A nanobody against an Enterococcus glyoxalase-family protein

We start with a nanobody of 113 residues, sitting against a stretch of strands on its target, a glyoxalase/fosfomycin resistance/dioxygenase domain-containing protein from Enterococcus. Every structure here is computed, and every verdict on binding is a prediction drawn from the modelled interface rather than a measurement.

Target sequence: MYQQLTANLMVDSIEETLVFYQEKLSFSLVASVPNDEGYLQFAIVEKDGLHLMFQERRNLIKEYPMLETSATKPGITLFIKVTDFDQLYQSLKSNVTLAADLHETFYGTKEFAILDNSGYVLTFAES

Starting nanobody: QVQLQESGGGLVQPGGSLRLSCAASGTTIGNNYMGWYRQAPGKERELVASIVPGGATNYAESVEGRFTISRDNVKNTLYLQMNSLKPEDTAMYYCRDLLSTSWGQGTQVTVSS

This is the structural model for those sequences.
């Protein structure tokens, strides 16, 4: 029986990623792991019971060499259903890079999308 | 079914110590991202300590140097050693898998003179 699913995103800098997620999206740091030089190689963040993991690119490639790449190139998007959609849009629209501005889908829900600091697309959808 | 049972709370004087325990069944403590949270009256729950499967730990600034998270993988038990307790540490304490959405009953810690 599957119990939990959490995305683990490749990033070039966990420190810069934490600044983005904490300051722009109000996530909280709940775990981190430094490397031998004191830079972070792994982190878990949480908001409203939802979790994301971040892993530094070189460290992740050591664990999974098939992910080899010279630079982080996001290959997934995140779809996030939210309450208080209009308030979220107004608070974010001028503070982050939009990947897609506010629009209504063919099935009648409101959405917008942003880019995080690494280029991951986060789509926020009205619940 | 995963079950976590907190114990070891109680009444203690400022400067005292307590050791909290979290017995687990239906999950393996050592394979999971585990943490201790607390909730003081009228406050939100806050993470005070966490431990990852590889053993790295993190602490809230308010408890660093005073609290120690640890585990015994043979007993499948998570611990929180709380030293130099202050009245501000008074709260209900919960253990949890950091990726879980559920909460147990917790164990009360009260620090008063």

Numbering runs sequentially along each chain, with no antibody scheme. The binder's CDR2 lies along target residues V30 to V33. Its S50 hydrogen-bonds to the backbone of V30, V52 and A56 rest on V33, and N58 meets A31 and S32. Framework L47 also leans on V30. From CDR1, Y33 covers the target's F42 and I44, while CDR3 places L98 against V30 and L99 among Q4, I44, H51 and M53. Each trial makes one swap in the binder and is compared with the best design so far, which I'll call the baseline.

We begin with N58→L in CDR2. The asparagine touches the target's A31 and S32 and hydrogen-bonds to S32, including its backbone. In simulations of the complex, the variant binds far more favorably than the starting design. Leucine gives up those hydrogen bonds and settles against L29, V30 and A31, so covering this nonpolar patch is probably worth more than the polar contacts were. L58 joins the baseline.

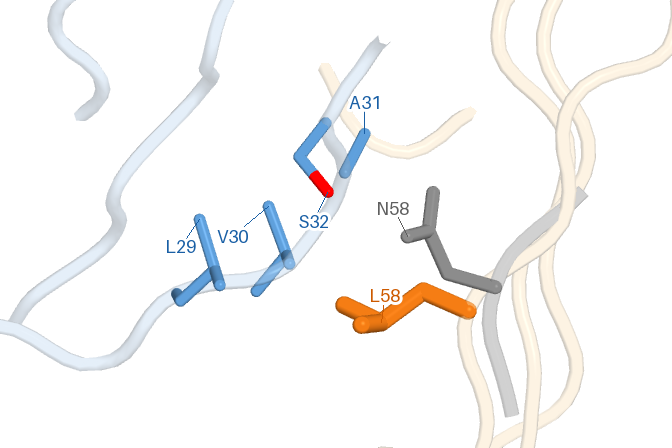
N58→L beside target L29, V30, A31 and S32, with the old side chain gray, the new one orange and the target's residues blue. These views use one predicted model apiece and draw its polar contacts as dashes; the text follows the consensus of the predictions, so the two can differ.

Next is Y33→Q, replacing the CDR1 ring that lies on the target's F42 and I44. When this swap is modelled, the complex is strongly destabilized. No reliable binding arrangement emerges, so I can only suggest that a polar amide suits those greasy neighbors poorly. We keep the tyrosine.

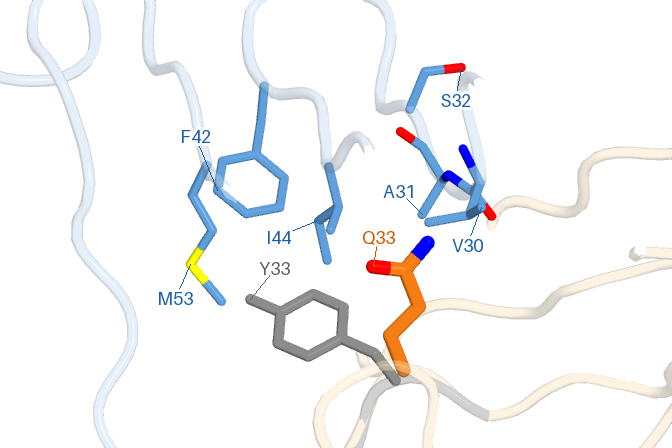
Y33→Q laid onto the earlier design's pose, with target V30, A31, S32, F42, I44 and M53.

Y33→R puts a long, positively charged side chain in place of the same ring. It appears highly detrimental to predicted binding. Again the nanobody has no dependable placement, plausibly because F42 and I44 offer nothing to compensate a buried charge.

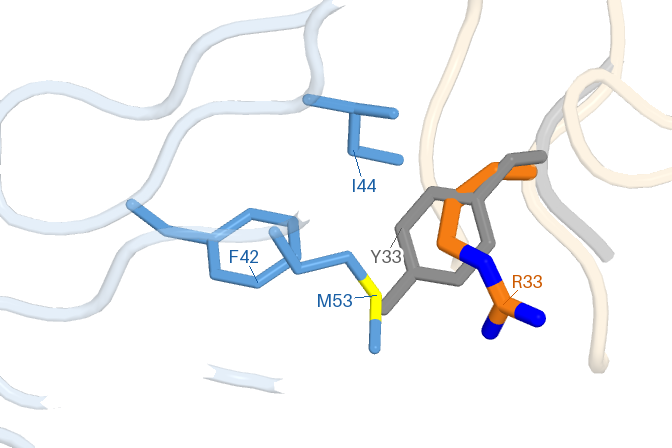
Y33→R with target F42, I44 and M53.

Now we move to CDR3 for T101→I, where the threonine only grazes the target's G49. This change leaves the predicted affinity about where it was. Isoleucine grazes G49 too, and its extra hydrophobic surface seems to have little to cover. T101 stays.

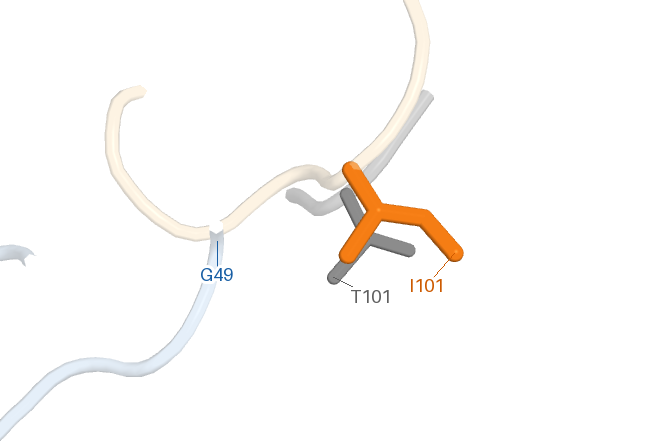
T101→I near target G49.

Y33→I trades the ring over F42 and I44 for a branched hydrocarbon. When it is introduced into the baseline, predicted binding is weakened. Isoleucine retains I44 but loses F42. Elsewhere, the binder's S100 gains a backbone hydrogen bond to Q4, and its L99 loses touch with M53. Being nonpolar is evidently not enough here, and shape may matter too. The baseline stands.

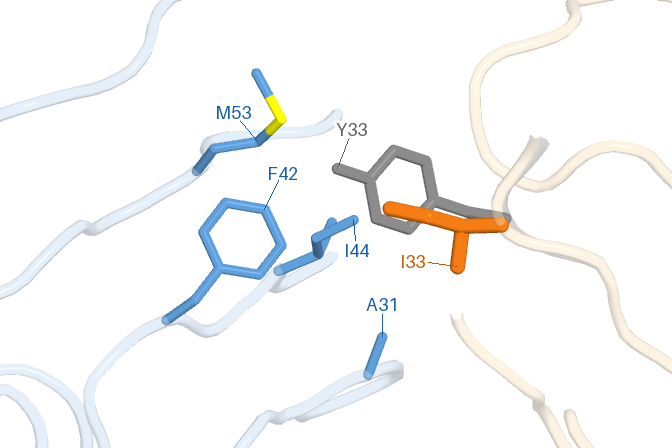
Y33→I with target A31, F42, I44 and M53.

With L98→S, we alter a CDR3 residue whose side chain rests on the target's V30 and whose backbone hydrogen-bonds to H51. In this variant, the modelled interaction is greatly weakened, and the position of the nanobody becomes uncertain. Serine has the same backbone to offer, so the likely problem is the loss of nonpolar bulk against V30. The swap is dropped.

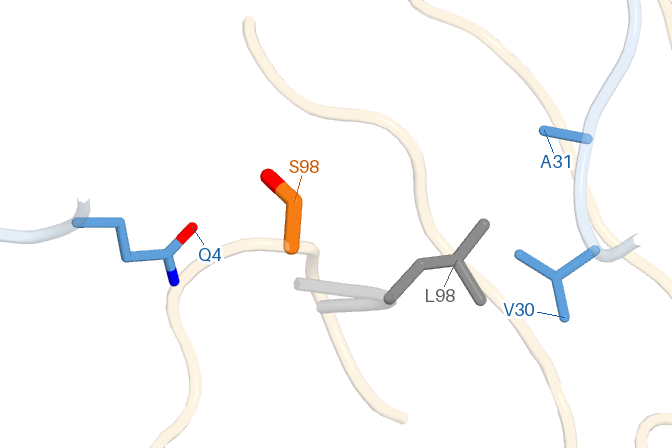
L98→S laid onto the earlier design's pose, with target Q4, V30 and A31.

Y33→F removes just the hydroxyl from the ring on F42 and I44. In simulations, this variant binds about as favorably as the baseline. Phenylalanine keeps both contacts, which suggests that the hydroxyl contributes little. With nothing gained, tyrosine remains.

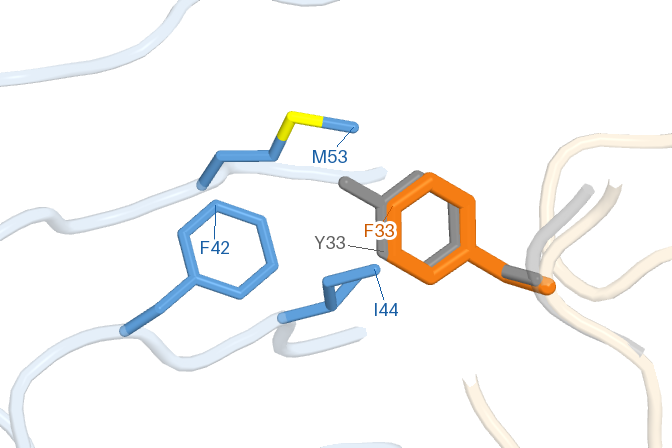
Y33→F with target F42, I44 and M53.

Y33→G takes away the whole side chain that covers F42 and I44. When this is modelled, the complex is severely destabilized, and no trustworthy arrangement is found. Glycine leaves no side-chain carbon at all and also loosens the backbone, and either could contribute. We set it aside.

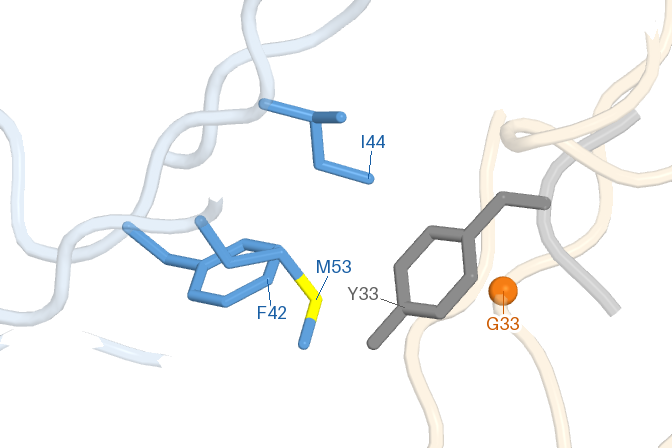
Y33→G with target F42, I44 and M53.

Over in CDR2, S50→D replaces the serine that hydrogen-bonds to the backbone of the target's V30. The swap appears very damaging to predicted binding, and the model cannot settle on a placement. If the serine donates its hydrogen to a backbone carbonyl, a charged aspartate could not do the same, and it would bring a carboxylate into largely nonpolar surroundings. S50 is retained.

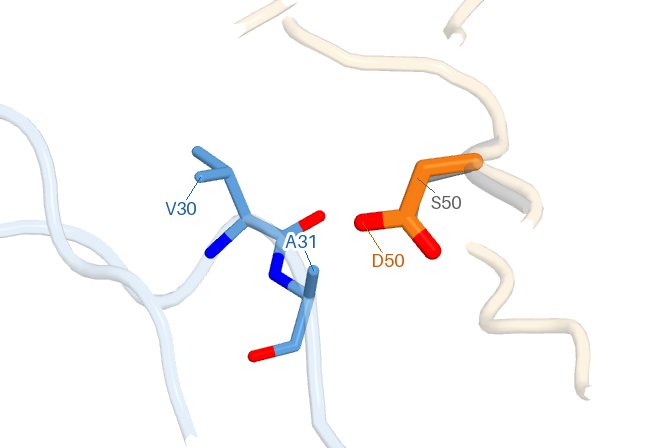
S50→D laid onto the earlier design's pose, with target V30 and A31.

L98→I shifts the branch point of the side chain on V30, at the residue whose backbone bonds to H51. This change increases the binder's predicted affinity. Isoleucine makes the same contacts, so they don't explain the gain. It may fit V30 more snugly, or its branching next to the backbone may steady the loop. The baseline now carries L58 and I98.

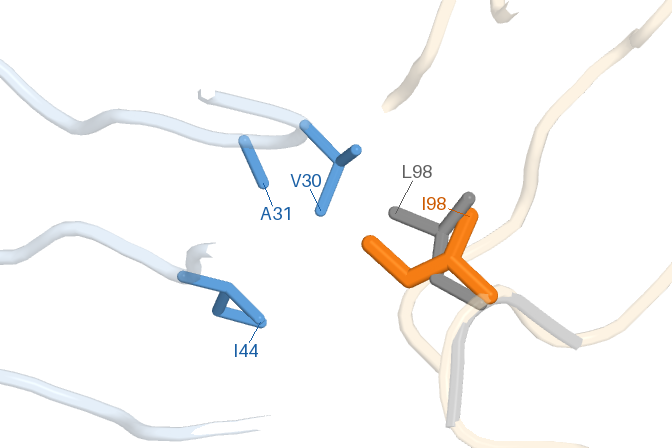
L98→I with target V30, A31 and I44.

On that baseline comes Y33→A, which cuts the ring over F42 and I44 down to a methyl group. When it is introduced, predicted binding is improved. Alanine only brushes I44, and the binder's L99 loses M53, but framework Y37 now lies against the target's E46. Perhaps the smaller residue lets the nanobody seat itself a little differently. Bear in mind that the other swaps at this position, glycine included, were all made with L98 present. A33 is carried forward.

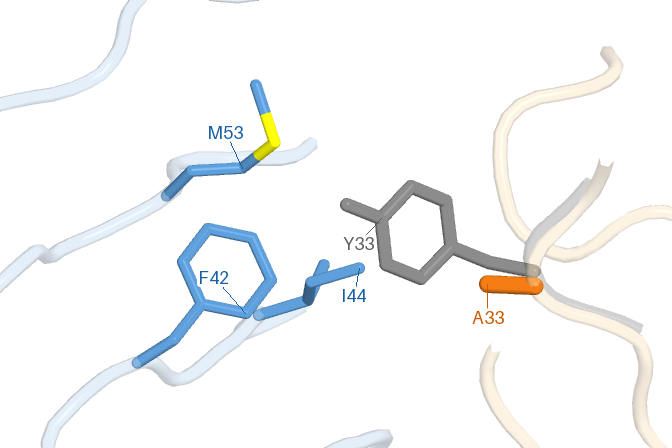
Y33→A with target F42, I44 and M53.

V52→L lengthens the CDR2 side chain that rests on the target's V33. In this variant, the computed interaction is much weaker. Leucine contacts A31 instead of V33, while the binder's L99 regains M53. My reading is that the longer side chain doesn't fit where valine did and shifts the interface. We keep V52.

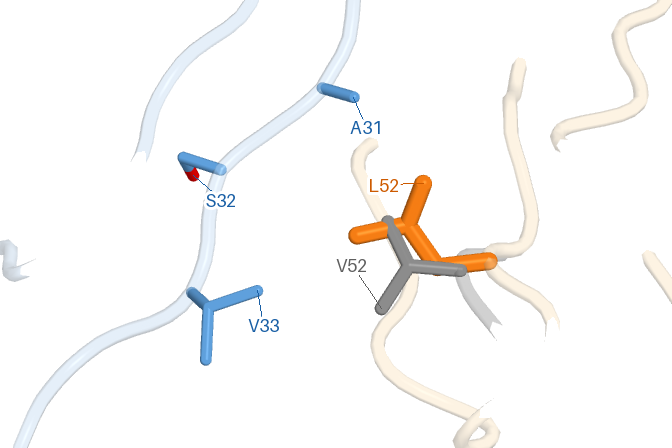
V52→L with target A31, S32 and V33.

I98→L restores the original residue at the position that touches V30 and bonds to H51, this time alongside A33. In simulations, the variant binds far less favorably than the baseline, with no convincing arrangement on the target. Yet leucine supported a well-defined complex when the binder still had Y33. The two positions therefore seem coupled, with the benefit of A33 depending on I98, which stays.

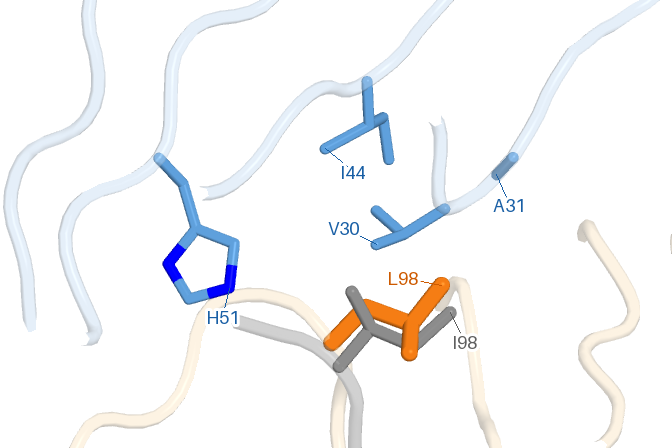
I98→L with target V30, A31, I44 and H51.

R96→S changes a CDR3 arginine that, in the current baseline, forms a salt bridge with the target's E46. When the swap is modelled, the complex is destabilized. Serine makes no lasting contact with the target, and the binder's Y37 also comes away from E46. The arginine probably supplies a useful charge pair and helps hold that neighboring contact, so it remains.

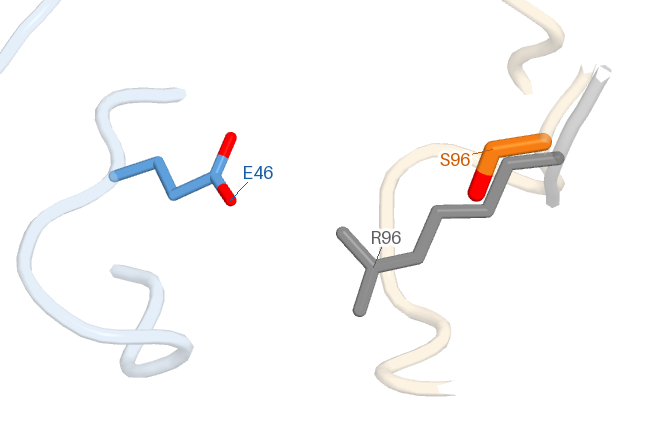
R96→S with target E46.

L99→V shortens a CDR3 side chain that now lies against the target's I44 and H51. It appears detrimental to predicted binding. Valine touches Q4 and H51 but no longer I44, suggesting that this position needs enough reach to get to that hydrophobic partner. The leucine stays.

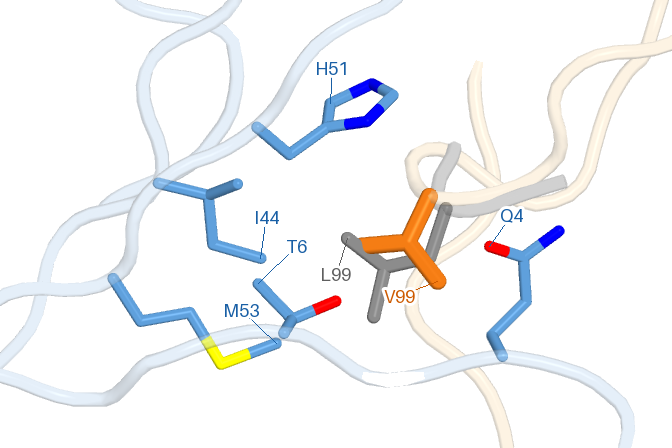
L99→V with target Q4, T6, I44, H51 and M53.

L99→F puts an aromatic ring in place of the same leucine on I44 and H51. The change does not appreciably alter the predicted affinity. Phenylalanine keeps both partners and adds Q4, T6 and M53, but the binder's Y37 loses its contact with E46. The gains and the loss may cancel, a reminder that touching more residues need not help. The baseline is unchanged.

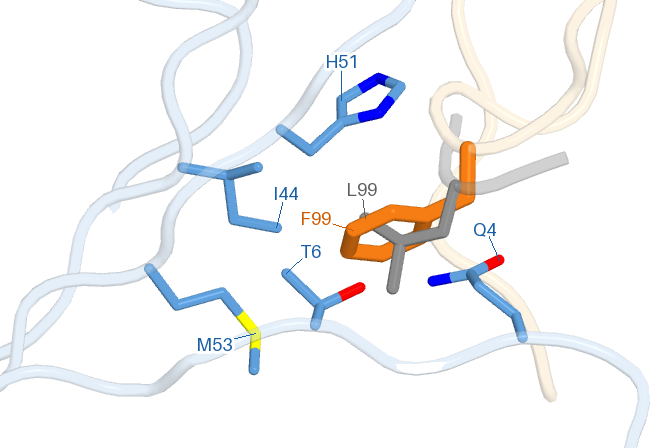
L99→F with target Q4, T6, I44, H51 and M53.

L99→D offers I44 and H51 a carboxylate in place of the leucine. When it is introduced, predicted binding is sharply weakened, and no reliable complex emerges. Aspartate is both short and charged, so it probably gives up the contact with I44 and also pays for being shielded from water. We keep L99.

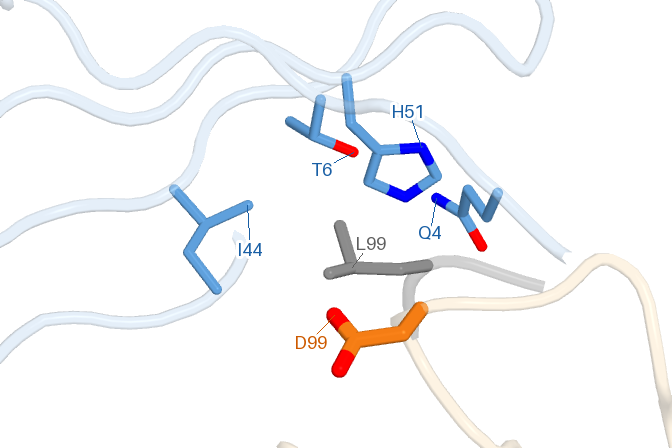
L99→D with target Q4, T6, I44 and H51.

S50→D comes up again, now with A33 and I98 in place, and the serine still bonded to the backbone of V30. In this variant, the modelled interaction is greatly weakened, once more without a dependable placement. The same result on two baselines points to a local mismatch between aspartate and this site. Serine stays.

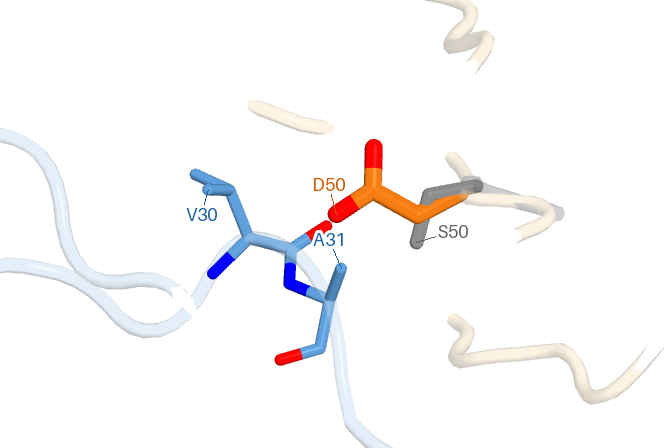
S50→D laid onto the earlier design's pose, with target V30 and A31.

A56→W greatly enlarges a CDR2 residue that touches the target's V33. In simulations, the variant binds about as favorably as the baseline. Tryptophan keeps V33 and extends to P34, so there seems to be room at this edge of the interface, but little reward for filling it. A56 is retained.

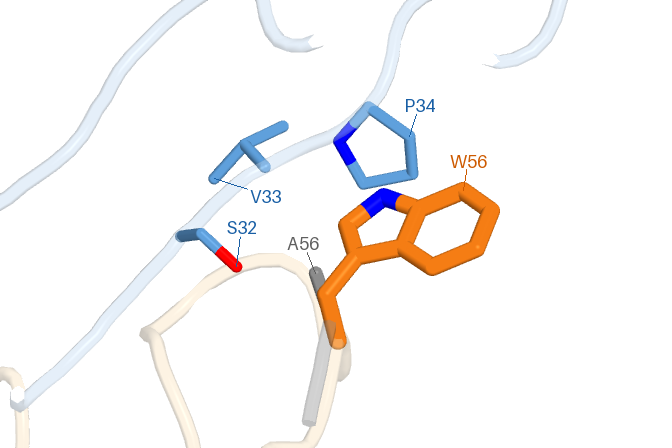
A56→W with target S32, V33 and P34.

That leaves us with the best design overall, which carries N58→L, L98→I and Y33→A. Its interface is modelled with confidence, and it is predicted to bind far better than the starting nanobody.

Final nanobody: QVQLQESGGGLVQPGGSLRLSCAASGTTIGNNAMGWYRQAPGKERELVASIVPGGATLYAESVEGRFTISRDNVKNTLYLQMNSLKPEDTAMYYCRDILSTSWGQGTQVTVSS

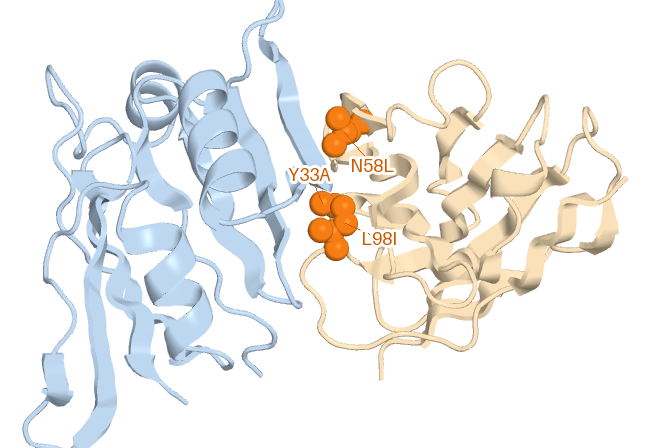
The whole final complex, with the target pale blue, the binder pale orange and the side chains that differ from the start as orange spheres.

So what does this target want from a binder? The predictions favor well-fitted nonpolar side chains along its stretch from L29 to V33. The binder's L58 covers L29, V30 and A31, its L47 and I98 flank V30, and its V52 rests on V33. Shape counts, with isoleucine preferred to leucine at binder position 98 and valine to leucine at 52. Position 99 needs a hydrophobic residue long enough to reach the target's I44 as well as H51, and either leucine or phenylalanine serves.

The favored design also keeps a few polar anchors. The binder's small, neutral S50 bonds to the backbone of V30, and the backbone of I98 bonds to H51. Its R96 pairs with the target's E46, which also takes a hydrogen bond from Y37. At binder position 33, the predictions favor alanine provided I98 is present, while with L98 an aromatic ring does best among the residues tried.

They argue against aspartate at binder positions 50 and 99, serine at 96 and 98, and valine at 99. At 33, they disfavor glutamine, arginine, glycine and isoleucine, at least alongside L98. Extra hydrophobic bulk at 56 or 101 is tolerated, but is expected to add little.